Side-chain swaps in an antibody Fv against an Elusimicrobiota cupin protein

The target is an (S)-ureidoglycine aminohydrolase cupin domain-containing protein from unclassified Elusimicrobiota, and the sequence used may be one domain of it.

Target sequence: MRKITVIKPDEAFLRARAVRNWPVWESPVAQFDWQYGEDEACLFLEGKAVVSWPSGSATIAAGDFVVFPKSLSCRWEVLEPVKKHYKSGIFVEAE

The site consists mostly of strand residues, with a few from loops, and the binder is an antibody Fv.

Starting design: VH: QVQLLESGGKLVKPGGSLRLSCAASGFKSKYTDMIWIRQAPGKGLEWISYISSAGDEPIYADSLMGRFTISRDNAKNSLYLQMNSLRTEDTAVYYCARIVYVLRSRSNFGYYIDHWGQGTLVTVSS VL: DIVMTQSPLSLPVTPGEPASISCRSSQSLVDSDGVNLLEWYLQKPGQSPQLLIYLASKRASGVPDRFSGSGSGTDFTLKISRVEAEDAGVYYCMQTLTYPPTFGGGTKVEIK

Predicted structure:
């Protein structure tokens, strides 16, 4: 399983991938389990969440770009309401 | 540490008014929808009011007959319940609580009550 | 309003033994996603309630695995596989399918 990648992208990165045209997902403050059936890349526009799995955790906030690998089983804690672009079935290597 | 602390419960005569306060700490209330629940002595739990994180769209149990008003002050991390025209059947411990949403499907959320205050006793008696 | 009916009203239990609590609703609690919107709360003596189970069968964080929720539609069960002294208190079910949310009348679990 590939590891979770969190980066601070610049606008060239986002334009090259048309990230701002991806569908939007929103969440209130929430807690839930999730399993990724496909790789999923996200740009957080607003909010803050902690995603945890048996061997680690990641804190993701507004401005972060994150890739969740296929087969990841995790726990989400949305600490501040999230608004994010997302796209499934896409893998982006961290630079 | 999430904490909710109610205050203001006391003995009041029928027809009187009382304002309850709930001080939140360990989280920013402006991100959280909040509710009041009451429990009459020796009885079960009754949901009575809801207010959104923004402080709008309050909802009340019909049993209140329009006598109570929920409000919040997010700058003070506080929730309030103004109770008017009190009746003996309003005698209860009043809890403030916050709700947390849970994902049911990619786009739909359920909810549960994740933290309750200690409660404050309101007694309405002549 | 959806009426929630719990049984038994009182349940004396010997430590180490199993316990089972029933909750019935006046209408189905299944939502459009096929999910049962039923929760269980425990109010220990002198304390405020705390969440045990949500979505009928999911344990809240920190809740021991001796607690399990099951059921669907109108009939739901909370089971404690091996009751411990700290499990004493009043158990409430609650539906969140419709407004207003409504609680069952409670089941008092007493340790003998």
């Amino acid at each position: 399983m590939r590891k979770i990648t969190v980066i601070k992208p610049d606008e060239a990165f986002l334009r090259a991938r048309a990230v701002r045209n991806w569908p939007v997902w929103e969440s209130p403050v929430a807690q839930f389990d999730w399993q990724y059936g496909e790789d999923e890349a996200c740009l957080f526009l607003e909010g803050k969440a902690v995603v945890s799995w048996p061997s680690g955790s990641a804190t993701i906030a507004a401005g972060d770009f994150v890739v969740f690998p296929k087969s990841l089983s995790c726990r989400w804690e949305v600490l501040e309401p999230v608004k994010k672009h997302y796209k499934s079935g896409i893998f982006v290597e961290a630079e | 540490q999430v904490q909710l602390l109610e205050s203001g419960g006391k003995l009041v005569k029928p027809g009187g008014s009382l304002r309850l306060s709930c001080a939140a700490s360990g989280f920013k209330s402006k991100y959280t929808d909040m509710i009041w629940i009451r429990q009459a002595p020796g009885k079960g739990l009754e949901w009575i009011s809801y207010i959104s994180s923004a402080g709008d769209e309050p909802i009340y149990a019909d049993s209140l007959m329009g006598r109570f008003t929920i409000s919040r002050d997010n700058a003070k991390n506080s929730l309030y319940l103004q109770m008017n025209s009190l009746r003996t059947e309003d005698t209860a411990v009043y809890y403030c609580a916050r709700i947390v949403y849970v994902l049911r499907s990619r786009s739909n959320f359920g909810y549960y009550i994740d933290h309750w205050g200690q409660g404050t006793l309101v007694t309405v008696s002549s | 309003d959806i009426v929630m009916t719990q049984s038994p009203l009182s349940l004396p239990v010997t430590p180490g033994e199993p316990a089972s609590i029933s909750c019935r609703s006046s209408q189905s609690l299944v939502d459009s996603d096929g999910v049962n919107l039923l929760e269980w709360y425990l109010q220990k003596p002198g304390q405020s309630p705390q969440l045990l189970i949500y979505l009928a069968s999911k344990r809240a964080s920190g809740v021991p695995d001796r607690f399990s929720g099951s059921g669907s539609g109108t009939d739901f069960t909370l089971k404690i596989s091996r009751v411990e002294a700290e499990d004493a208190g009043v158990y409430y079910c609650m539906q969140t399918l419709t407004y207003p949310p409504t609680f069952g009348g409670g089941t008092k679990v007493e340790i003998k």

On the target, the site takes in the stretch from W25 to F32, along with W34, E40, L79 to P81, Y86 and S88. Of these, P28, V29 and P81 lie in loops. Binder residues carry a chain label, VH or VL, and unlabelled residues belong to the target. Numbering runs sequentially along each chain and follows no antibody scheme. All structures and binding effects here are computed, and none has been measured.

Step 1. Status of VH K28P: predicted affinity falls below that of the starting design. The CDR-H1 lysine has no stable contact with the target, and the proline variant cannot be placed on the target with confidence. No lost lysine contact accounts for the drop, and the swap is discarded.

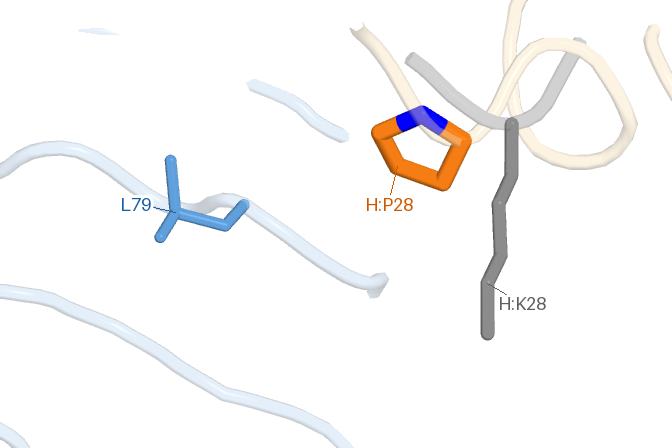
VH K28P is overlaid on the earlier pose near L79, with the old side chain in gray, the new one in orange and the target in blue. Here and below, any dashes link polar atoms that lie close in one sampled model; the text follows the consensus of the predictions, so the two can differ.

Step 2. VH Y31V on the target: probable impairment of modelled binding. The CDR-H1 tyrosine rests against E80 and P81, whereas the valine variant yields no reliable binding geometry. A short, branched side chain plausibly cannot cover the surface that the ring reaches. The starting design remains the running best.

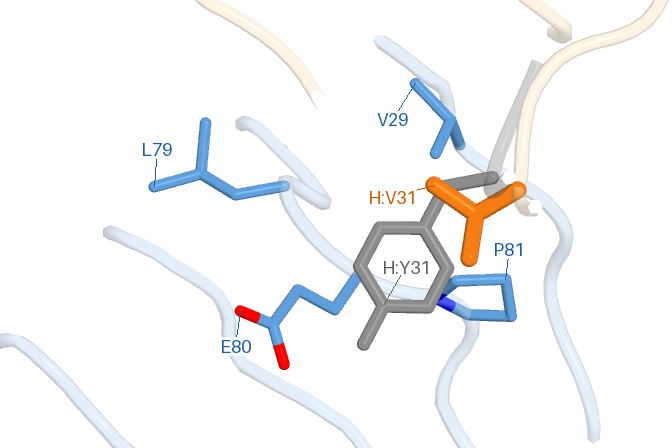
VH Y31V is overlaid on the earlier pose beside V29, L79, E80 and P81.

Step 3. The calculations indicate that VH V102T strongly favors complex formation. In CDR-H3, valine only grazes A30 and Q31, while threonine forms a hydrogen bond to the Q31 backbone. VH R106 also gains packing against W34. Threonine is close to valine in size and shape, so the gain probably comes from its hydroxyl finding a backbone partner. This variant becomes the running best.

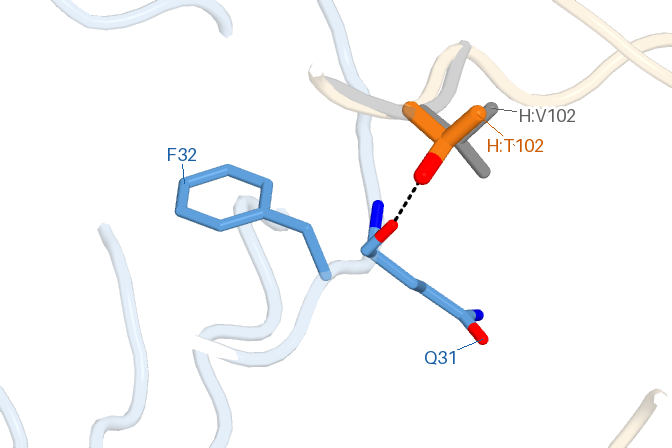
VH V102T is shown with Q31 and F32.

Step 4. For VH V100L/S107H, the predicted binding verdict is favorable. Both swaps lie in CDR-H3. Leucine keeps the valine's packing against A30 and Q31 and extends it to V29, and histidine forms a hydrogen bond to Y86 where serine has no lasting contact. Longer reach may help at either position, but the effects are not separated. Both swaps are carried forward.

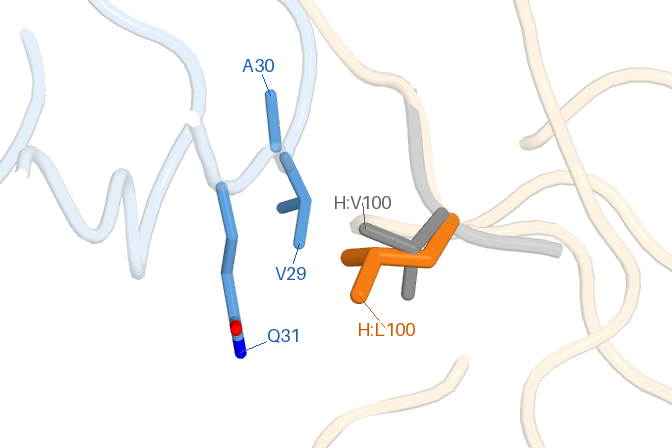
VH V100L is shown with V29, A30 and Q31.

Step 5. Status of VH T102A: predicted affinity drops far below the running best. Alanine cannot make the hydrogen bond to the Q31 backbone and merely brushes that residue, and VH L100 loses its packing against A30. With both valine and alanine faring much worse than threonine, the hydroxyl appears to be what matters here. Threonine stays.

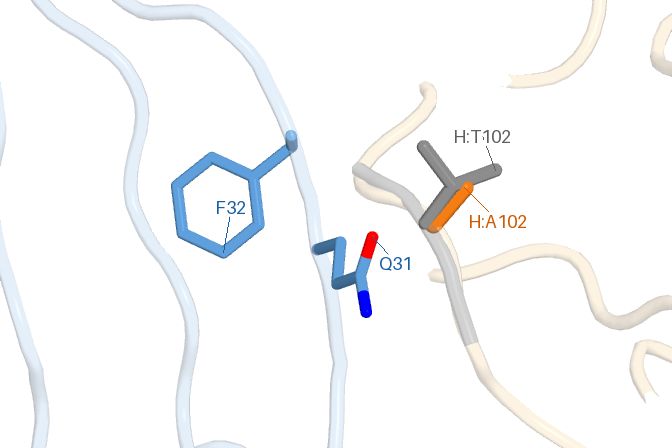
VH T102A is shown with Q31 and F32.

Step 6. VH K28P on the target, now in the running best: a probable wash in computed binding. Proline lightly touches L79, whereas lysine has no steady partner, and the swap is not kept. The contrast with step 1 suggests that its cost depends on the rest of the design, although it helps in neither setting.

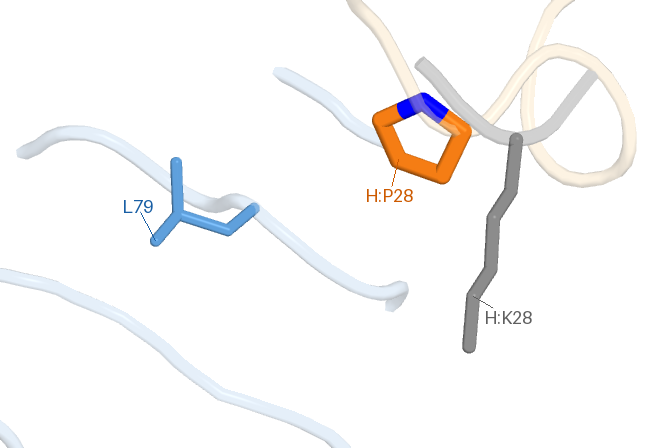
VH K28P is shown with L79.

Step 7. The calculations indicate that VH Y31F/L100F/L103F/R106D strongly disfavors complex formation. In the running best, VH Y31 lies against E80 and P81, VH L100 against V29 to Q31, and VH L103 against F32 and W34. VH R106 makes a backbone hydrogen bond to W25, contacts W34 and forms a salt bridge with E40. The variant has no dependable pose and is dropped. Aspartate may be repelled by E40, and the new rings may crowd the leucine sites, but no single swap can be blamed.

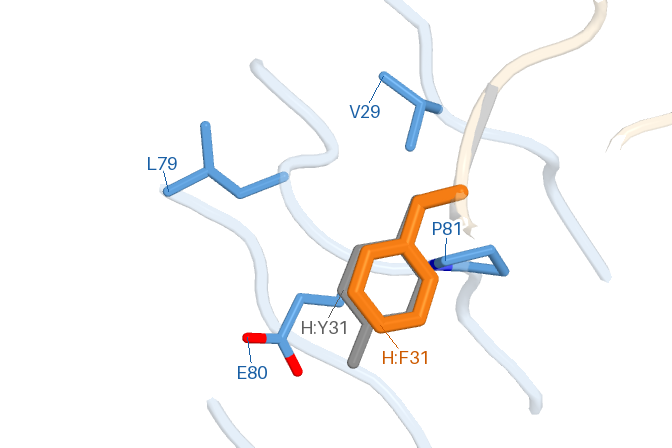
VH Y31F is overlaid on the earlier pose beside V29, L79, E80 and P81.

Step 8. For VH T32F, the predicted binding verdict is favorable. Threonine at this CDR-H1 position scarcely reaches V29, while phenylalanine packs against it. The larger nonpolar side chain probably buries more of this hydrophobic loop residue, which VH L100 also contacts. The swap joins the running best.

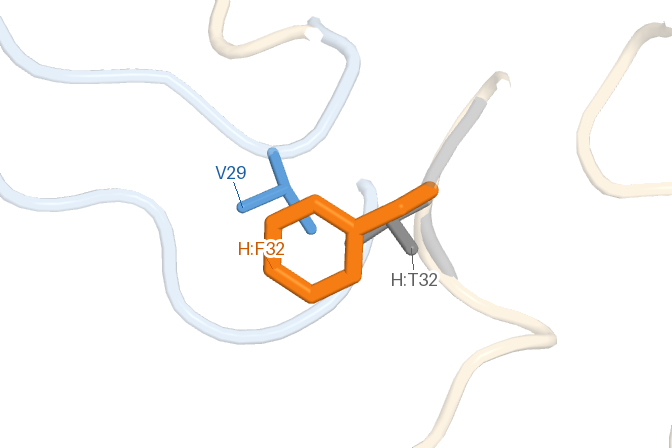
VH T32F is shown with V29.

Step 9. Status of VH Y101R/T102D: expected affinity is sharply diminished. VH Y101 sits against P28 and A30, and its backbone forms hydrogen bonds with the backbones of V29 and Q31, next to the bond from VH T102 to Q31. With both swaps, no trustworthy complex emerges. Charged groups probably suit this patch of nonpolar side chains and backbone poorly, though their separate costs are unknown. Neither is kept.

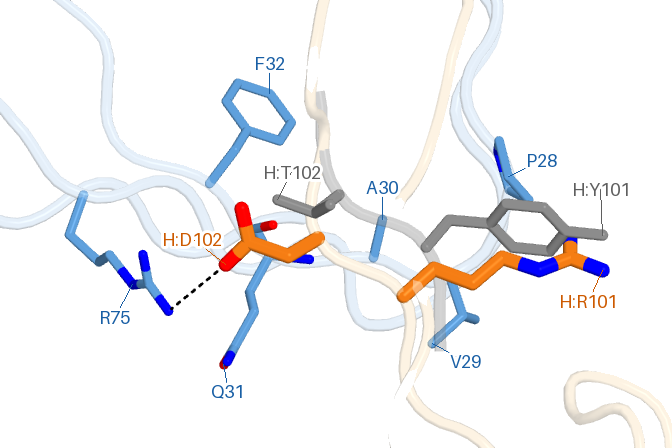
VH Y101R/T102D is overlaid on the earlier pose beside P28 to F32 and R75.

Step 10. VH P58T on the target: a probable wash in predicted binding. Neither proline nor threonine at this CDR-H2 position makes a persistent target contact, which fits the lack of effect. The running best keeps proline.

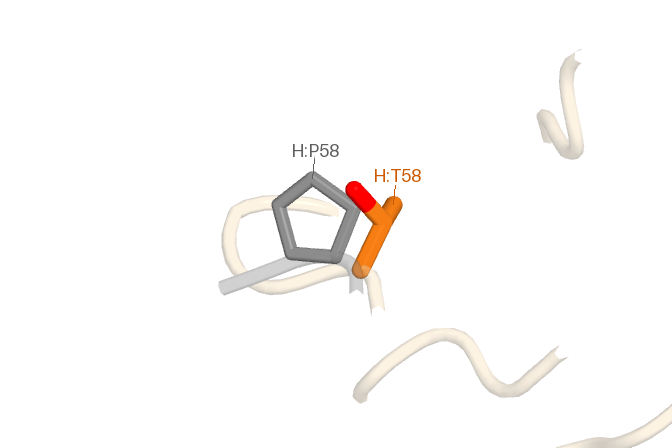
VH P58T is shown with no target residue close enough to draw.

Step 11. The calculations indicate that VH Y31N disfavors complex formation. In the running best, the tyrosine contacts V29 as well as E80 and P81. Asparagine retains E80 and P81 but loses V29, and VH H107 loses its hydrogen bond and packing with Y86. Together with the valine result, this suggests that a large ring serves the position better than a small side chain, polar or not. Tyrosine stays.

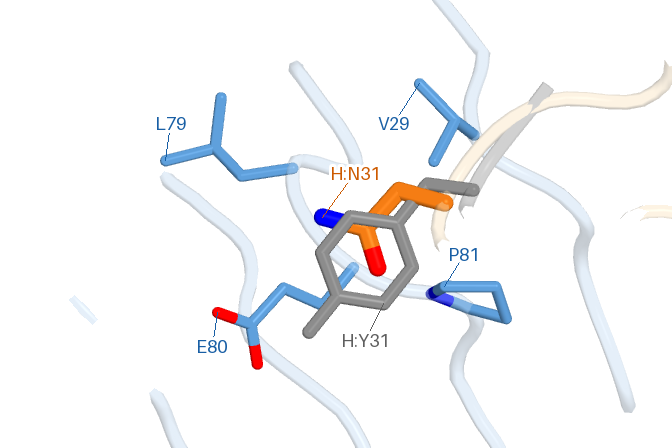
VH Y31N is shown with V29, L79, E80 and P81.

Step 12. For VH F109L, the predicted binding verdict is unfavorable. The CDR-H3 phenylalanine spans W25, S27, P28 and A30, while leucine holds only P28. VH L103 picks up W25, but the backbone bond between VH Y101 and V29 disappears, as do the contacts of VH H107 with Y86. The flat ring probably both covers this surface and helps position the loop, and it is retained.

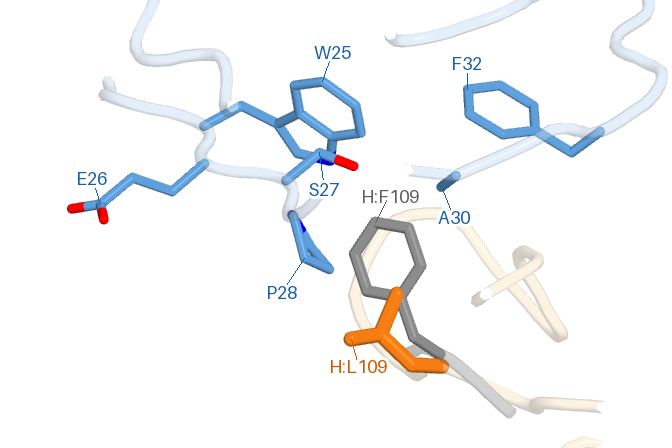
VH F109L is shown with W25 to P28, A30 and F32.

Step 13. Status of VH S53R/A54K/R104Y/I113F: predicted affinity improves over the running best. In CDR-H2, VH R53 packs against P81, a contact that serine lacks. The neighboring VH position 54 and the CDR-H3 positions VH 104 and 113 have no stable target contact before or after. Elsewhere, VH L103 gains W25, while VH Y31 loses V29 and VH H107 loses Y86. The new packing may outweigh these losses, but indirect effects are possible and no swap is isolated. All four are carried forward.

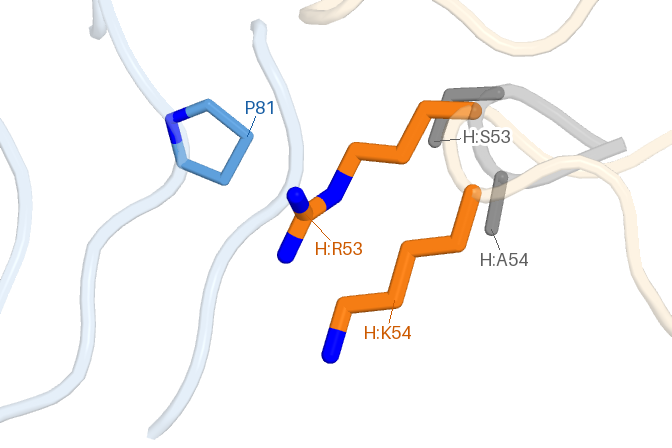
VH S53R/A54K is shown with P81.

Step 14. VH K28P/F32Y/R53H/L100A on the target: probable impairment of modelled binding. VH position 28 stays out of contact, VH Y32 still meets V29, and VH H53 still meets P81. Alanine, however, gives up the leucine's packing across V29, A30 and Q31, and VH Y101 loses its backbone bond to V29. Shortening VH L100 is a plausible cause, although the other swaps may contribute. The set is discarded.

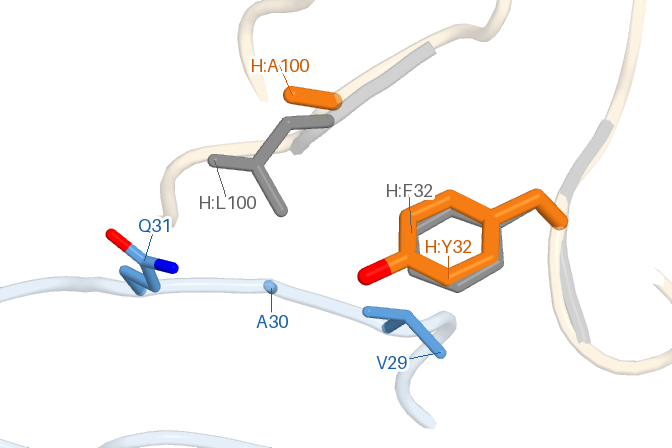
VH F32Y/L100A is shown with V29, A30 and Q31.

Step 15. The calculations indicate that VH I99V is roughly neutral toward complex formation. Although it adjoins the contacting stretch of CDR-H3, this position does not steadily engage the target with either side chain, so slight shortening appears to matter little. Isoleucine stays.

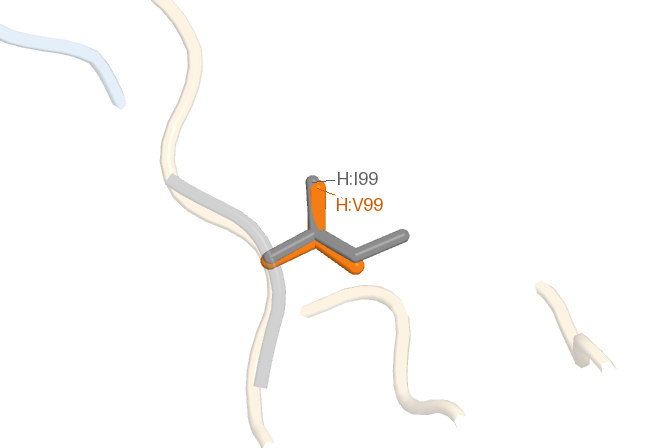
VH I99V is shown with no target residue near enough to draw.

Step 16. For VH R53E/F109Y, the predicted binding verdict is unfavorable. Glutamate only skims P81, where arginine packs, and its charge may sit poorly near E80. Tyrosine adds a hydrogen bond to S27 and keeps packing with S27 and P28, but loses W25 and A30. VH L103 also loses W25. The new bond apparently fails to offset these changes, though either swap could be responsible. Neither is kept.

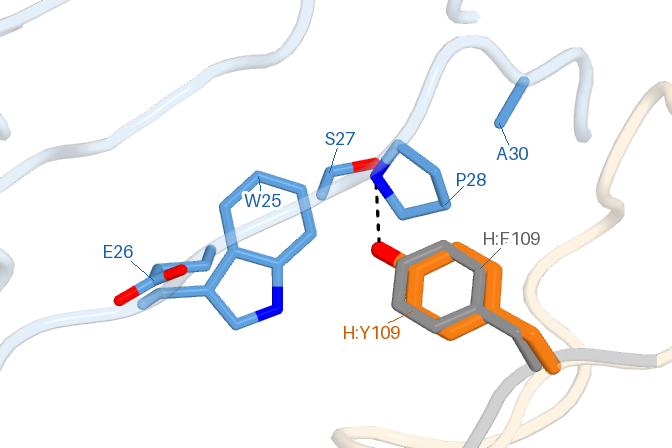
VH F109Y is shown with W25 to P28 and A30.

Step 17. Status of VH Y31P/L100V/L103I/F109I: predicted affinity falls far below the running best. Before the swaps, VH Y31 lies against E80 and P81 and forms a hydrogen bond to E80. VH L100 covers V29 to Q31, VH L103 meets W25, F32 and W34, and VH F109 spans W25, S27, P28 and A30. The variant cannot be positioned reliably and is rejected. All the replacements are nonpolar, which suggests that hydrophobicity without suitable size and shape is insufficient, although proline may also distort CDR-H1.

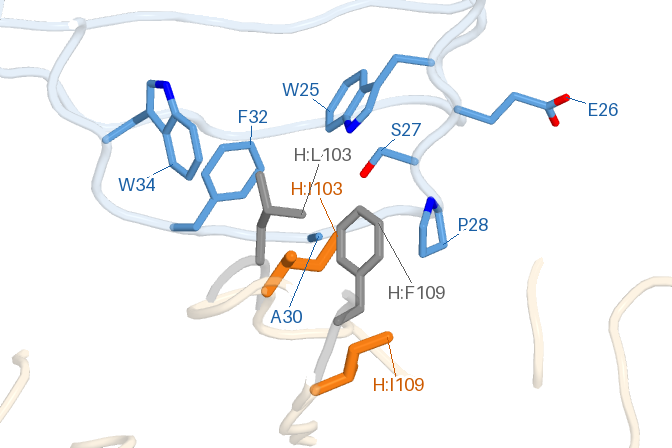
VH L103I/F109I is overlaid on the earlier pose beside W25 to P28, A30, F32 and W34.

The best design overall is the one from step 13, which carries VH T32F/S53R/A54K/V100L/V102T/R104Y/S107H/I113F and an unchanged VL. It is predicted to bind far better than the starting design, and its interface is modelled with confidence.

Final design: VH: QVQLLESGGKLVKPGGSLRLSCAASGFKSKYFDMIWIRQAPGKGLEWISYISRKGDEPIYADSLMGRFTISRDNAKNSLYLQMNSLRTEDTAVYYCARILYTLYSRHNFGYYFDHWGQGTLVTVSS VL: DIVMTQSPLSLPVTPGEPASISCRSSQSLVDSDGVNLLEWYLQKPGQSPQLLIYLASKRASGVPDRFSGSGSGTDFTLKISRVEAEDAGVYYCMQTLTYPPTFGGGTKVEIK

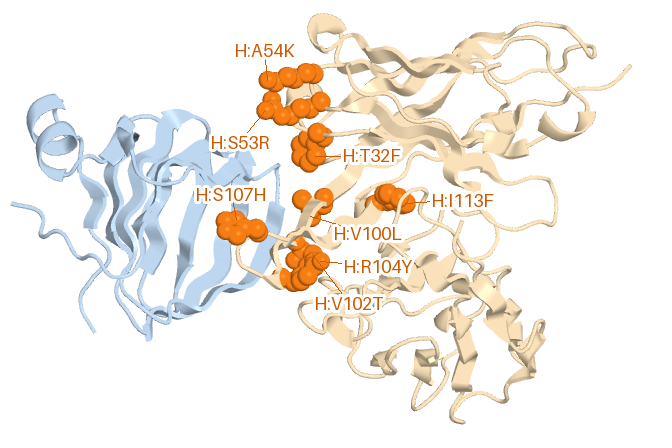
The final complex is shown with the target in pale blue, the binder in pale orange and the side chains that differ from the start as orange spheres.

The predictions favor a binder that lays CDR-H3 along the target from W25 to W34. VH Y101 pairs its backbone with V29 and Q31, and threonine at VH 102, the best-supported single choice, adds a hydrogen bond to the Q31 backbone. Around these bonds, the favored design has leucine at VH 100 across V29 to Q31, leucine at VH 103 against the aromatic W25, F32 and W34, and phenylalanine at VH 109 over W25, S27, P28 and A30. In CDR-H1, the predictions favor aromatic rings, with tyrosine at VH 31 for E80 and P81 and phenylalanine at VH 32 for V29. Arginines at VH 106 and VH 53 meet E40 and P81 respectively, though they, both leucines and VH Y101 are varied only in combination with other swaps.

The predictions disfavor removing the hydroxyl at VH 102 or replacing the rings at VH 31 and 109 with smaller side chains. Less certainly, combined swaps argue against alanine at VH 100, charges at VH 101 and 102, and acidic residues at VH 53 or 106. Single swaps at VH 28, 58 and 99, which have little or no target contact, bring no predicted gain.